Interviewer: The target is a haloacid dehalogenase-like hydrolase from Rubrobacteraceae: MNVFFDIQGTLVCGGRARPHVREVFETLTREGHRVYLWSSGGRAYANSAAALLGVEDLVLECFSKSSYLPVSVDFVVDDYPDLVAMHGGHTVPFFDGDPEDDGLLAALDAVRKAAANGYSPDG

The starting nanobody, numbered sequentially along its chain, is: EVQLVESGGGLVQPGGSLTLSCAASGFTVDDAMMAWYRQAPGKKRELVAYIDIDGGAAYMKSVKGRFTISRDNAKNSVYLQMNSLRAEDTAVYYCAARGFYGPERYWGQGTLVTVSS

This is the structural model for those sequences.
Amino acid sequence: MNVFFDIQGTLVCGGRARPHVREVFETLTREGHRVYLWSSGGRAYANSAAALLGVEDLVLECFSKSSYLPVSVDFVVDDYPDLVAMHGGHTVPFFDGDPEDDGLLAALDAVRKAAANGYSPDG
Amino acid sequence: EVQLVESGGGLVQPGGSLTLSCAASGFTVDDAMMAWYRQAPGKKRELVAYIDIDGGAAYMKSVKGRFTISRDNAKNSVYLQMNSLRAEDTAVYYCAARGFYGPERYWGQGTLVTVSS
Repeated sequence: MNVFFDIQGTLVCGGRARPHVREVFETLTREGHRVYLWSSGGRAYANSAAALLGVEDLVLECFSKSSYLPVSVDFVVDDYPDLVAMHGGHTVPFFDGDPEDDGLLAALDAVRKAAANGYSPDG
Repeated sequence: EVQLVESGGGLVQPGGSLTLSCAASGFTVDDAMMAWYRQAPGKKRELVAYIDIDGGAAYMKSVKGRFTISRDNAKNSVYLQMNSLRAEDTAVYYCAARGFYGPERYWGQGTLVTVSS
């Protein structure tokens, strides 16, 4: 699946990384998923966040949420539940900087469940 | 104080067109993700369209190609152009805003759109 991660409130809060970002991205890639970032702050912000998180090698491309997307949006991980409902995916709690947060591990489990239930990228 | 005021709702025949407006105050519309939601009687409120800080847009499947969200930064306003209206588009339409850095969402009071012959 093409898995799209939001950044603010999903992967970072005030410059602090959510726990398990790299671990989750490595696991998704190893399991044959394609990892993308997208942000309402734009492509340049999303690229900077991938660098800050140390995951540039695992992210295939960064997008603005406002750009034409050359790939399908198969699964969204976002703290904004209505956007998740529109595109399909998993809503994480808004990240408030808790160093023991496990919201991304729950998102990984949700991707695994979607893949196990015969999710098809053809639409 | 953040305020969103919708206008432009009304009665329209199937196949007709309508433009909704949302005037914002207390923030700048290009600093937020702006959205239109709708709620039909007895149904959940659903996201119809959004426009991102960079000005790009996305739409729910049933309105794509018929509806257009747009933003006018000089008037601090957001619009929803609705074309080829159908009876199923009948709902109260709400303007909403979400800031980039926080989870807070702000809502207008809504404007009624009725599509009926």

Designer: Every structure and binding effect here is computed rather than measured.

Interviewer: The binder's G102, in CDR3, has no steady contact with the target. Say what G102S does to the interaction.

Designer: It tightens the predicted interaction, and this variant becomes the template for further substitutions. Serine makes no steady contact either, so the contacts don't explain the gain. Replacing a flexible glycine may steady the loop.

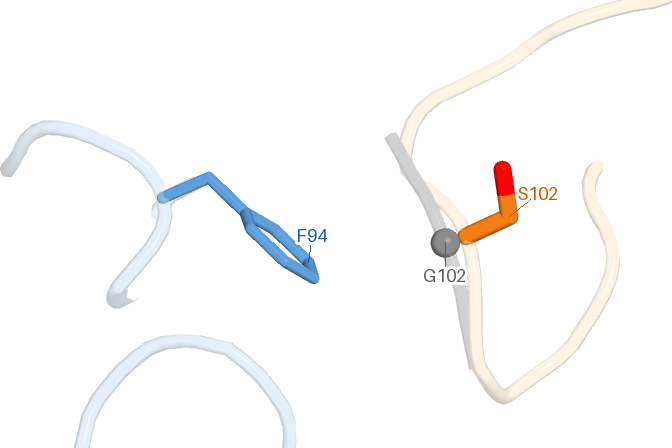
G102S near target F94, with the old side chain in gray, the new one in orange and target residues in blue. Throughout, dashed lines are the polar contacts of just the one model drawn; only those that persist from model to model count as bonds in the text.

Interviewer: In CDR2, the backbone of A57 hydrogen-bonds to the target's S66 and S67. How's binding affected by A57L?

Designer: Negatively, in the prediction, so alanine stays. Both bonds disappear, and the binder's A58 loses touch with target S67. Binder D54 gains contacts with target S40 and K65, taking over a hydrogen bond from binder D52. Leucine's bulk probably pushes this stretch of backbone out of position.

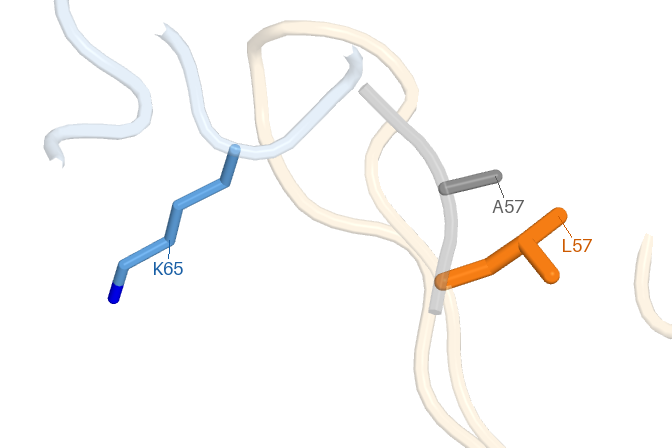
A57L shown with the target's K65.

Interviewer: Y50, also in CDR2, rests against target K65, L83 and M86 and hydrogen-bonds to H87. Would Y50D make the binder better?

Designer: Probably not; it looks far worse, and the binder can't be placed reliably on the target. A short, charged aspartate is likely a poor substitute for a ring covering the target's nonpolar L83 and M86.

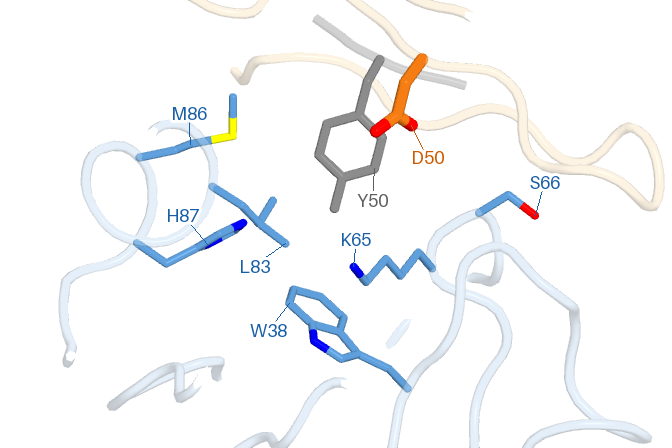
Y50D among target residues including K65, L83, M86 and H87.

Interviewer: R98 in CDR3 forms a salt bridge with target D79 and lies against Y80. If the R98M variant were made, would it lose grip on the target?

Designer: Yes, its grip is expected to loosen. Methionine still meets the target's Y80 but has no charge to pair with D79, which suggests that the salt bridge matters here.

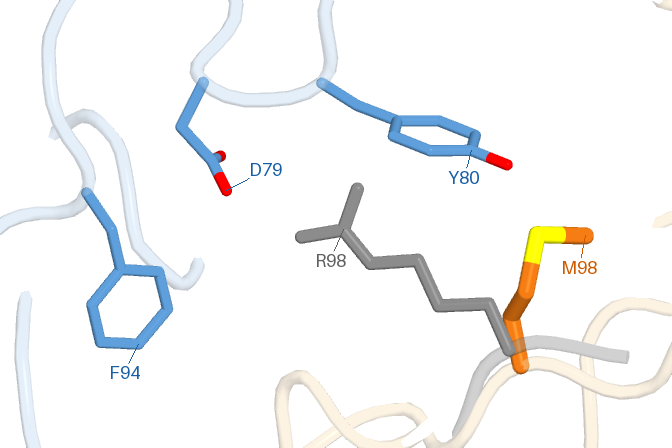
R98M with the target's D79, Y80 and F94.

Interviewer: A58 in CDR2 sits against target S66 and S67. Say what A58W does to the interaction.

Designer: It loosens the predicted interaction greatly, leaving no trustworthy model of the complex. The binder runs close to this target loop, and a space that suits a methyl group probably can't take tryptophan's double ring.

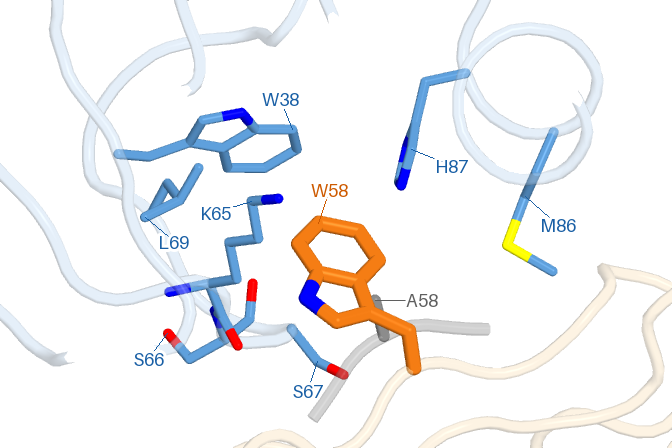
A58W with nearby target residues, including W38, K65, S66 and S67.

Interviewer: R105 in CDR3 touches target Y80 and makes a salt bridge with D82. How's binding affected by R105D?

Designer: Predicted binding weakens. Aspartate holds no steady contact, and the binder's Y101 and P103 come away from target Q8 and F94, respectively. A negative charge facing the target's D82 is likely repelled, which could disturb the neighbouring part of CDR3.

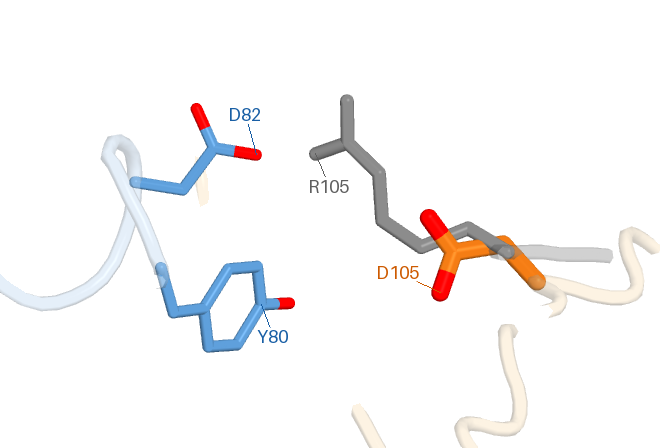
R105D beside the target's Y80 and D82.

Interviewer: I53 in CDR2 touches target S40, and their backbones share a hydrogen bond. Would I53L make the binder better?

Designer: Probably not; it looks unchanged, so the template keeps isoleucine. Leucine preserves both contacts, plausibly because it is the same size and the hydrogen bond needs only main-chain atoms.

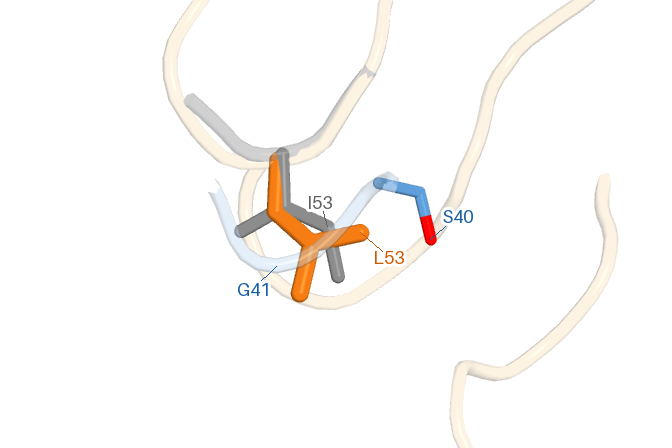
I53L next to target S40 and G41.

Interviewer: F100 in CDR3 nestles against target Q8, S40, G41 and Y45. Would an F100G variant lose grip?

Designer: Yes, its modelled grip loosens sharply, and no dependable bound arrangement emerges. Glycine removes the whole ring and makes the loop more flexible, and either effect could contribute.

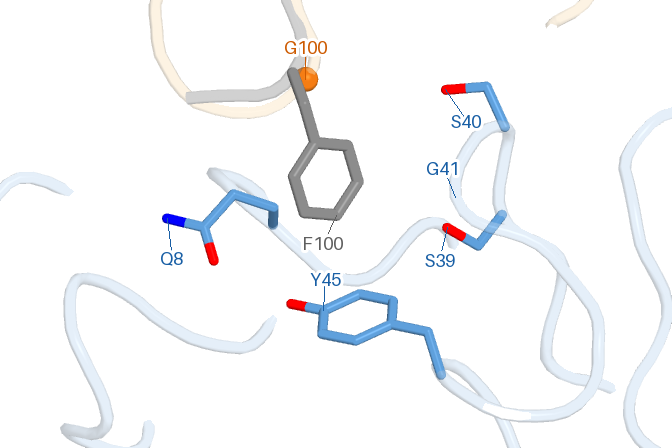
F100G with the target's Q8, S39, S40, G41 and Y45.

Interviewer: Back to the binder's A57, whose backbone bonds to target S66 and S67. Say what A57T does to the interaction.

Designer: It tightens the computed interaction, so A57T joins G102S in the template. Both backbone bonds persist, while binder D52 loses its bond to the backbone of target K65. No new contact accounts for the gain. Threonine is smaller than leucine and branches close to the main chain, so it may favor an extended backbone without crowding the target.

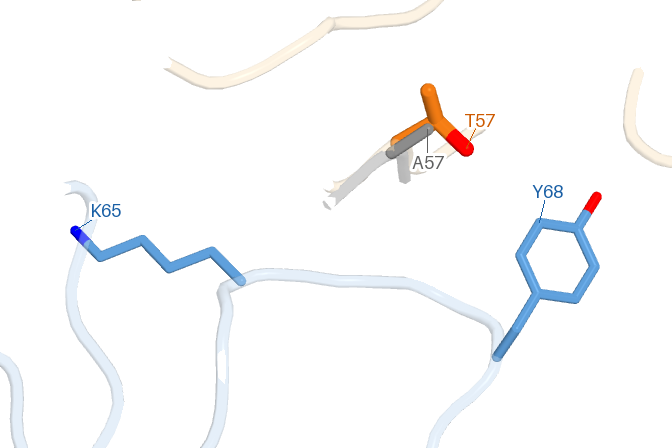
A57T with target K65 and Y68.

Interviewer: The binder's R105 still meets target Y80 and pairs with D82. How's binding affected by R105K?

Designer: It isn't, really, as predicted, and arginine stays. Lysine reproduces both contacts, presumably because it also offers a long chain ending in a positive charge.

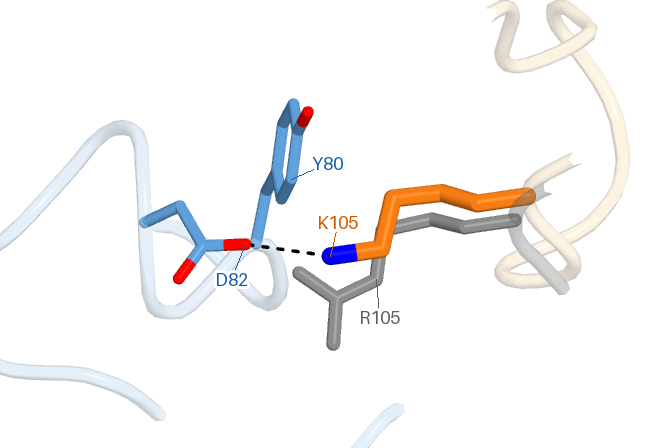
R105K alongside target Y80 and D82.

Interviewer: Binder R98 pairs with target D79 and leans on Y80. Would R98Y be an improvement?

Designer: Probably not; it looks much worse, with no convincing placement on the target. Like methionine, tyrosine gives up the charge, and its wide, rigid ring may also fit badly where a flexible chain lay.

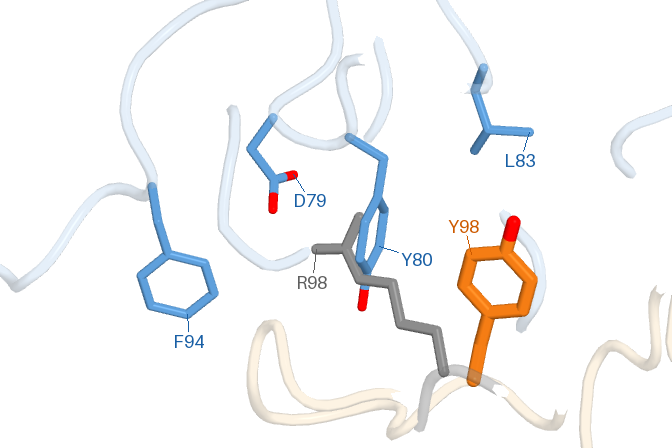
R98Y amid the target's D79, Y80, L83 and F94.

Interviewer: The ring of binder F100 spans target Q8, S40, G41 and Y45. If the F100L variant were made, would it lose grip?

Designer: Yes, its predicted grip loosens, though less than with glycine. Leucine reaches only the target's Q8 and G41. Contacts also rearrange around target S40 and K65, and the binder's A58 and Y59 let go of target S67. A smaller nonpolar side chain seems to fill only part of the ring's place.

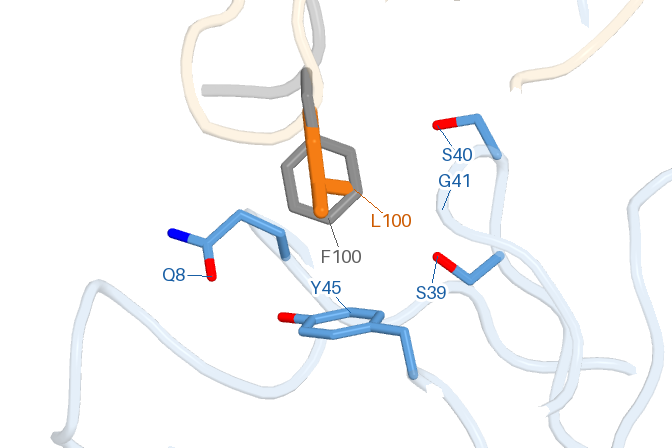
F100L shown with target Q8, S39, S40, G41 and Y45.

Interviewer: In this template, binder Y50 touches target K65, L83 and M86 and hydrogen-bonds to both H87 and the K65 backbone. Say what Y50D does to the interaction now.

Designer: Again it greatly loosens the modelled interaction, and the binder's position is uncertain. Threonine at binder position 57 apparently can't make up for losing the tyrosine.

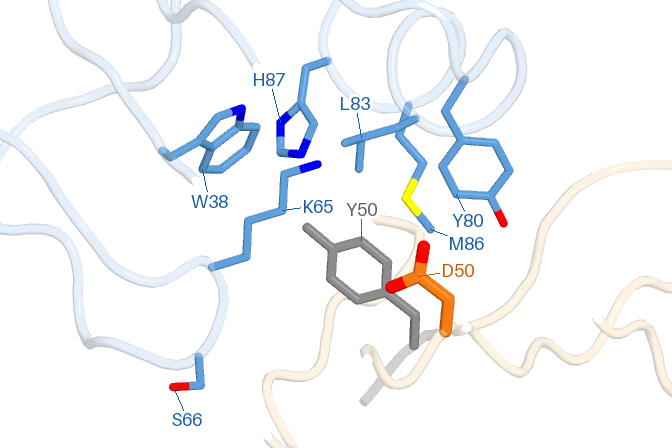
Y50D with target residues including K65, Y80, L83, M86 and H87.

Interviewer: Y101 in CDR3 lies against target Q8. How's binding affected by Y101F?

Designer: Predicted binding is about the same, so tyrosine remains. Phenylalanine keeps that contact, suggesting that the ring supplies it and the hydroxyl adds little.

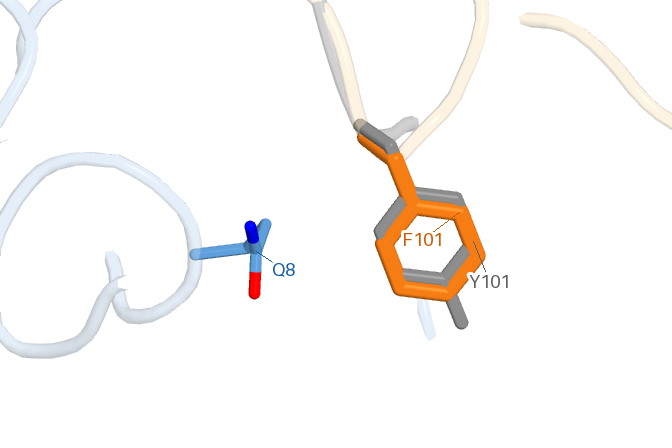
Y101F beside the target's Q8.

Interviewer: Take binder Y50 again, with its ring on target L83 and M86 and its bonds to K65 and H87. Would Y50H make the binder better?

Designer: Probably not; it looks far worse, and there is no reliable complex to inspect. Histidine is aromatic and can hydrogen-bond, but it is shorter and more polar, so it likely can't both cover the nonpolar patch and reach tyrosine's partners.

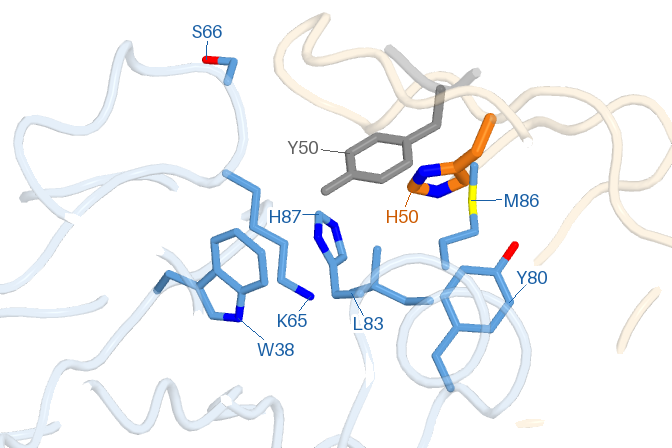
Y50H near target residues including W38, K65, L83, M86 and H87.

Interviewer: R105N replaces the binder arginine that contacts target Y80 and D82. Would that variant lose grip?

Designer: No, its grip is expected to stay about the same, and the template is unchanged. Asparagine only grazes the target's Y80 and forms no salt bridge. That bridge therefore seems dispensable, and aspartate's penalty here more likely comes from its negative charge.

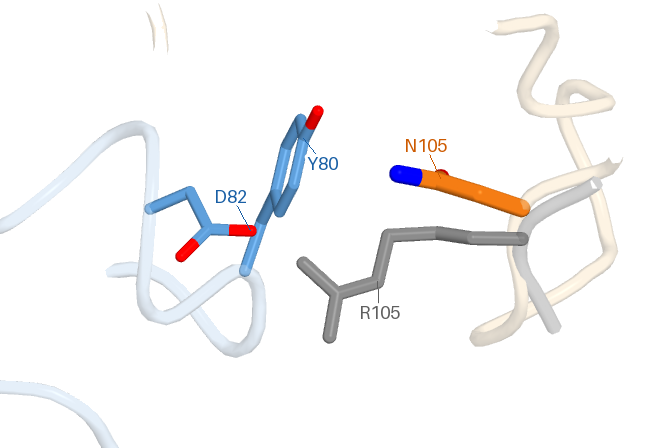
R105N with target Y80 and D82.

Interviewer: Y50T puts threonine in place of the binder tyrosine that meets target K65, L83, M86 and H87. Say what it does to the interaction.

Designer: It loosens the predicted interaction severely, with no credible bound structure. Threonine has a hydroxyl, but probably holds it too close to the backbone to make the same bonds, and it has no ring.

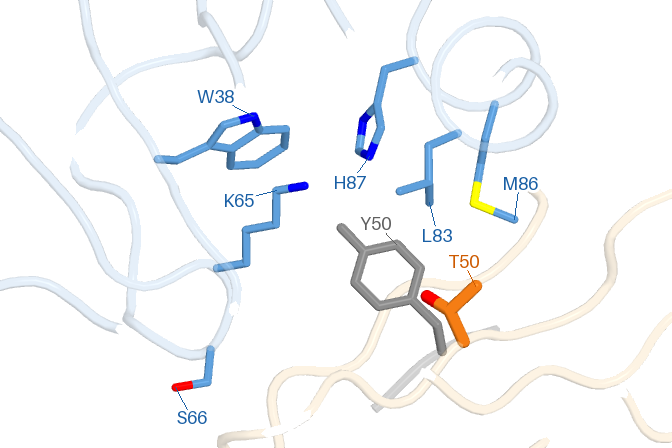
Y50T among target residues including K65, S66, L83, M86 and H87.

Interviewer: D52 in CDR2 touches target S40 and hydrogen-bonds to it. How's binding affected by D52V?

Designer: Positively, by prediction, and the template takes it on. Valine stays against the target's S40 without that bond, while binder I53 gains a backbone bond to the same serine. Binder K61 also bonds to the backbone of target P121, and binder M33 loses target L83. Valine may be easier to bury than a charged aspartate, which has to shed water.

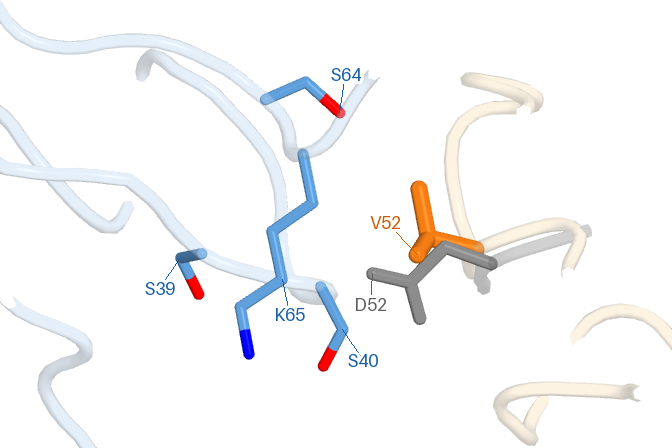
D52V with the target's S39, S40, S64 and K65.

Interviewer: M33 in CDR1 now rests on target Y80. Would M33L make the binder better?

Designer: Probably, yes; predicted binding improves, and the substitution is kept. Leucine meets the same tyrosine. Binder L47 gains contact with target L83 and binder K64 with target S67, while binder K61 loses its bond to target P121. The less flexible leucine may help the surfaces settle together.

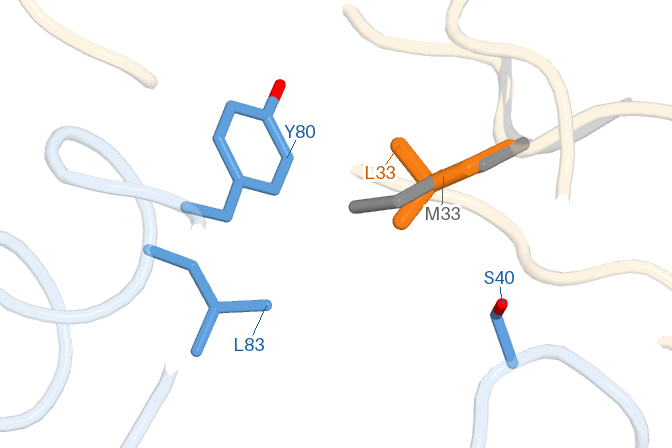
M33L near target S40, Y80 and L83.

Interviewer: Which variant is best overall?

Designer: The one carrying M33L, D52V, A57T and G102S. It is predicted to bind far better than the starting nanobody, with a confidently modelled interface: EVQLVESGGGLVQPGGSLTLSCAASGFTVDDALMAWYRQAPGKKRELVAYIVIDGGTAYMKSVKGRFTISRDNAKNSVYLQMNSLRAEDTAVYYCAARGFYSPERYWGQGTLVTVSS

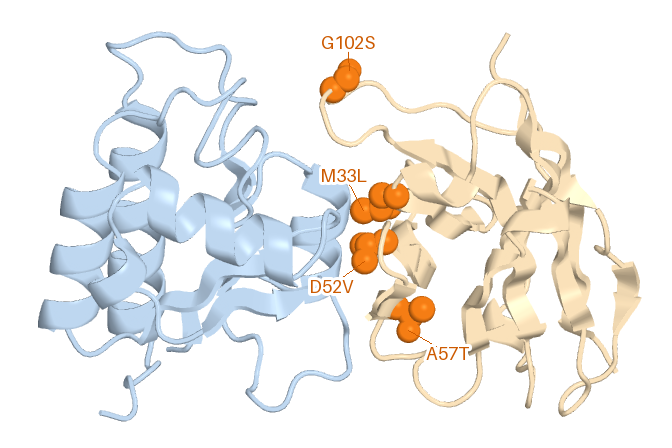
The whole final complex, with the target pale blue, the binder pale orange and side chains that differ from the start as orange spheres.

Interviewer: What does this target want from a binder?

Designer: The predictions favor three anchors on the binder. Tyrosine at 50 covers target L83 and M86 and bonds to H87, arginine at 98 pairs with target D79, and phenylalanine at 100 fits against target Q8, G41 and Y45. Every replacement tried at these positions lowers predicted binding.

Along the target's S66 and S67, they favor compact side chains that allow close backbone contact, with threonine at binder position 57 and alanine at 58. They also prefer the binder to have valine at 52 against target S40, leucine at 33 against target Y80, and serine over glycine at 102. The binder's framework residues Y37 and L47 contact the region around target D82, though no variant tests them.

There is latitude in the binder for leucine at 53, phenylalanine at 101, and lysine or asparagine at 105. The predictions argue against bulk at 57 or 58, a negative charge at 105, losing the positive charge at 98, and shrinking the aromatic side chain at 50 or 100.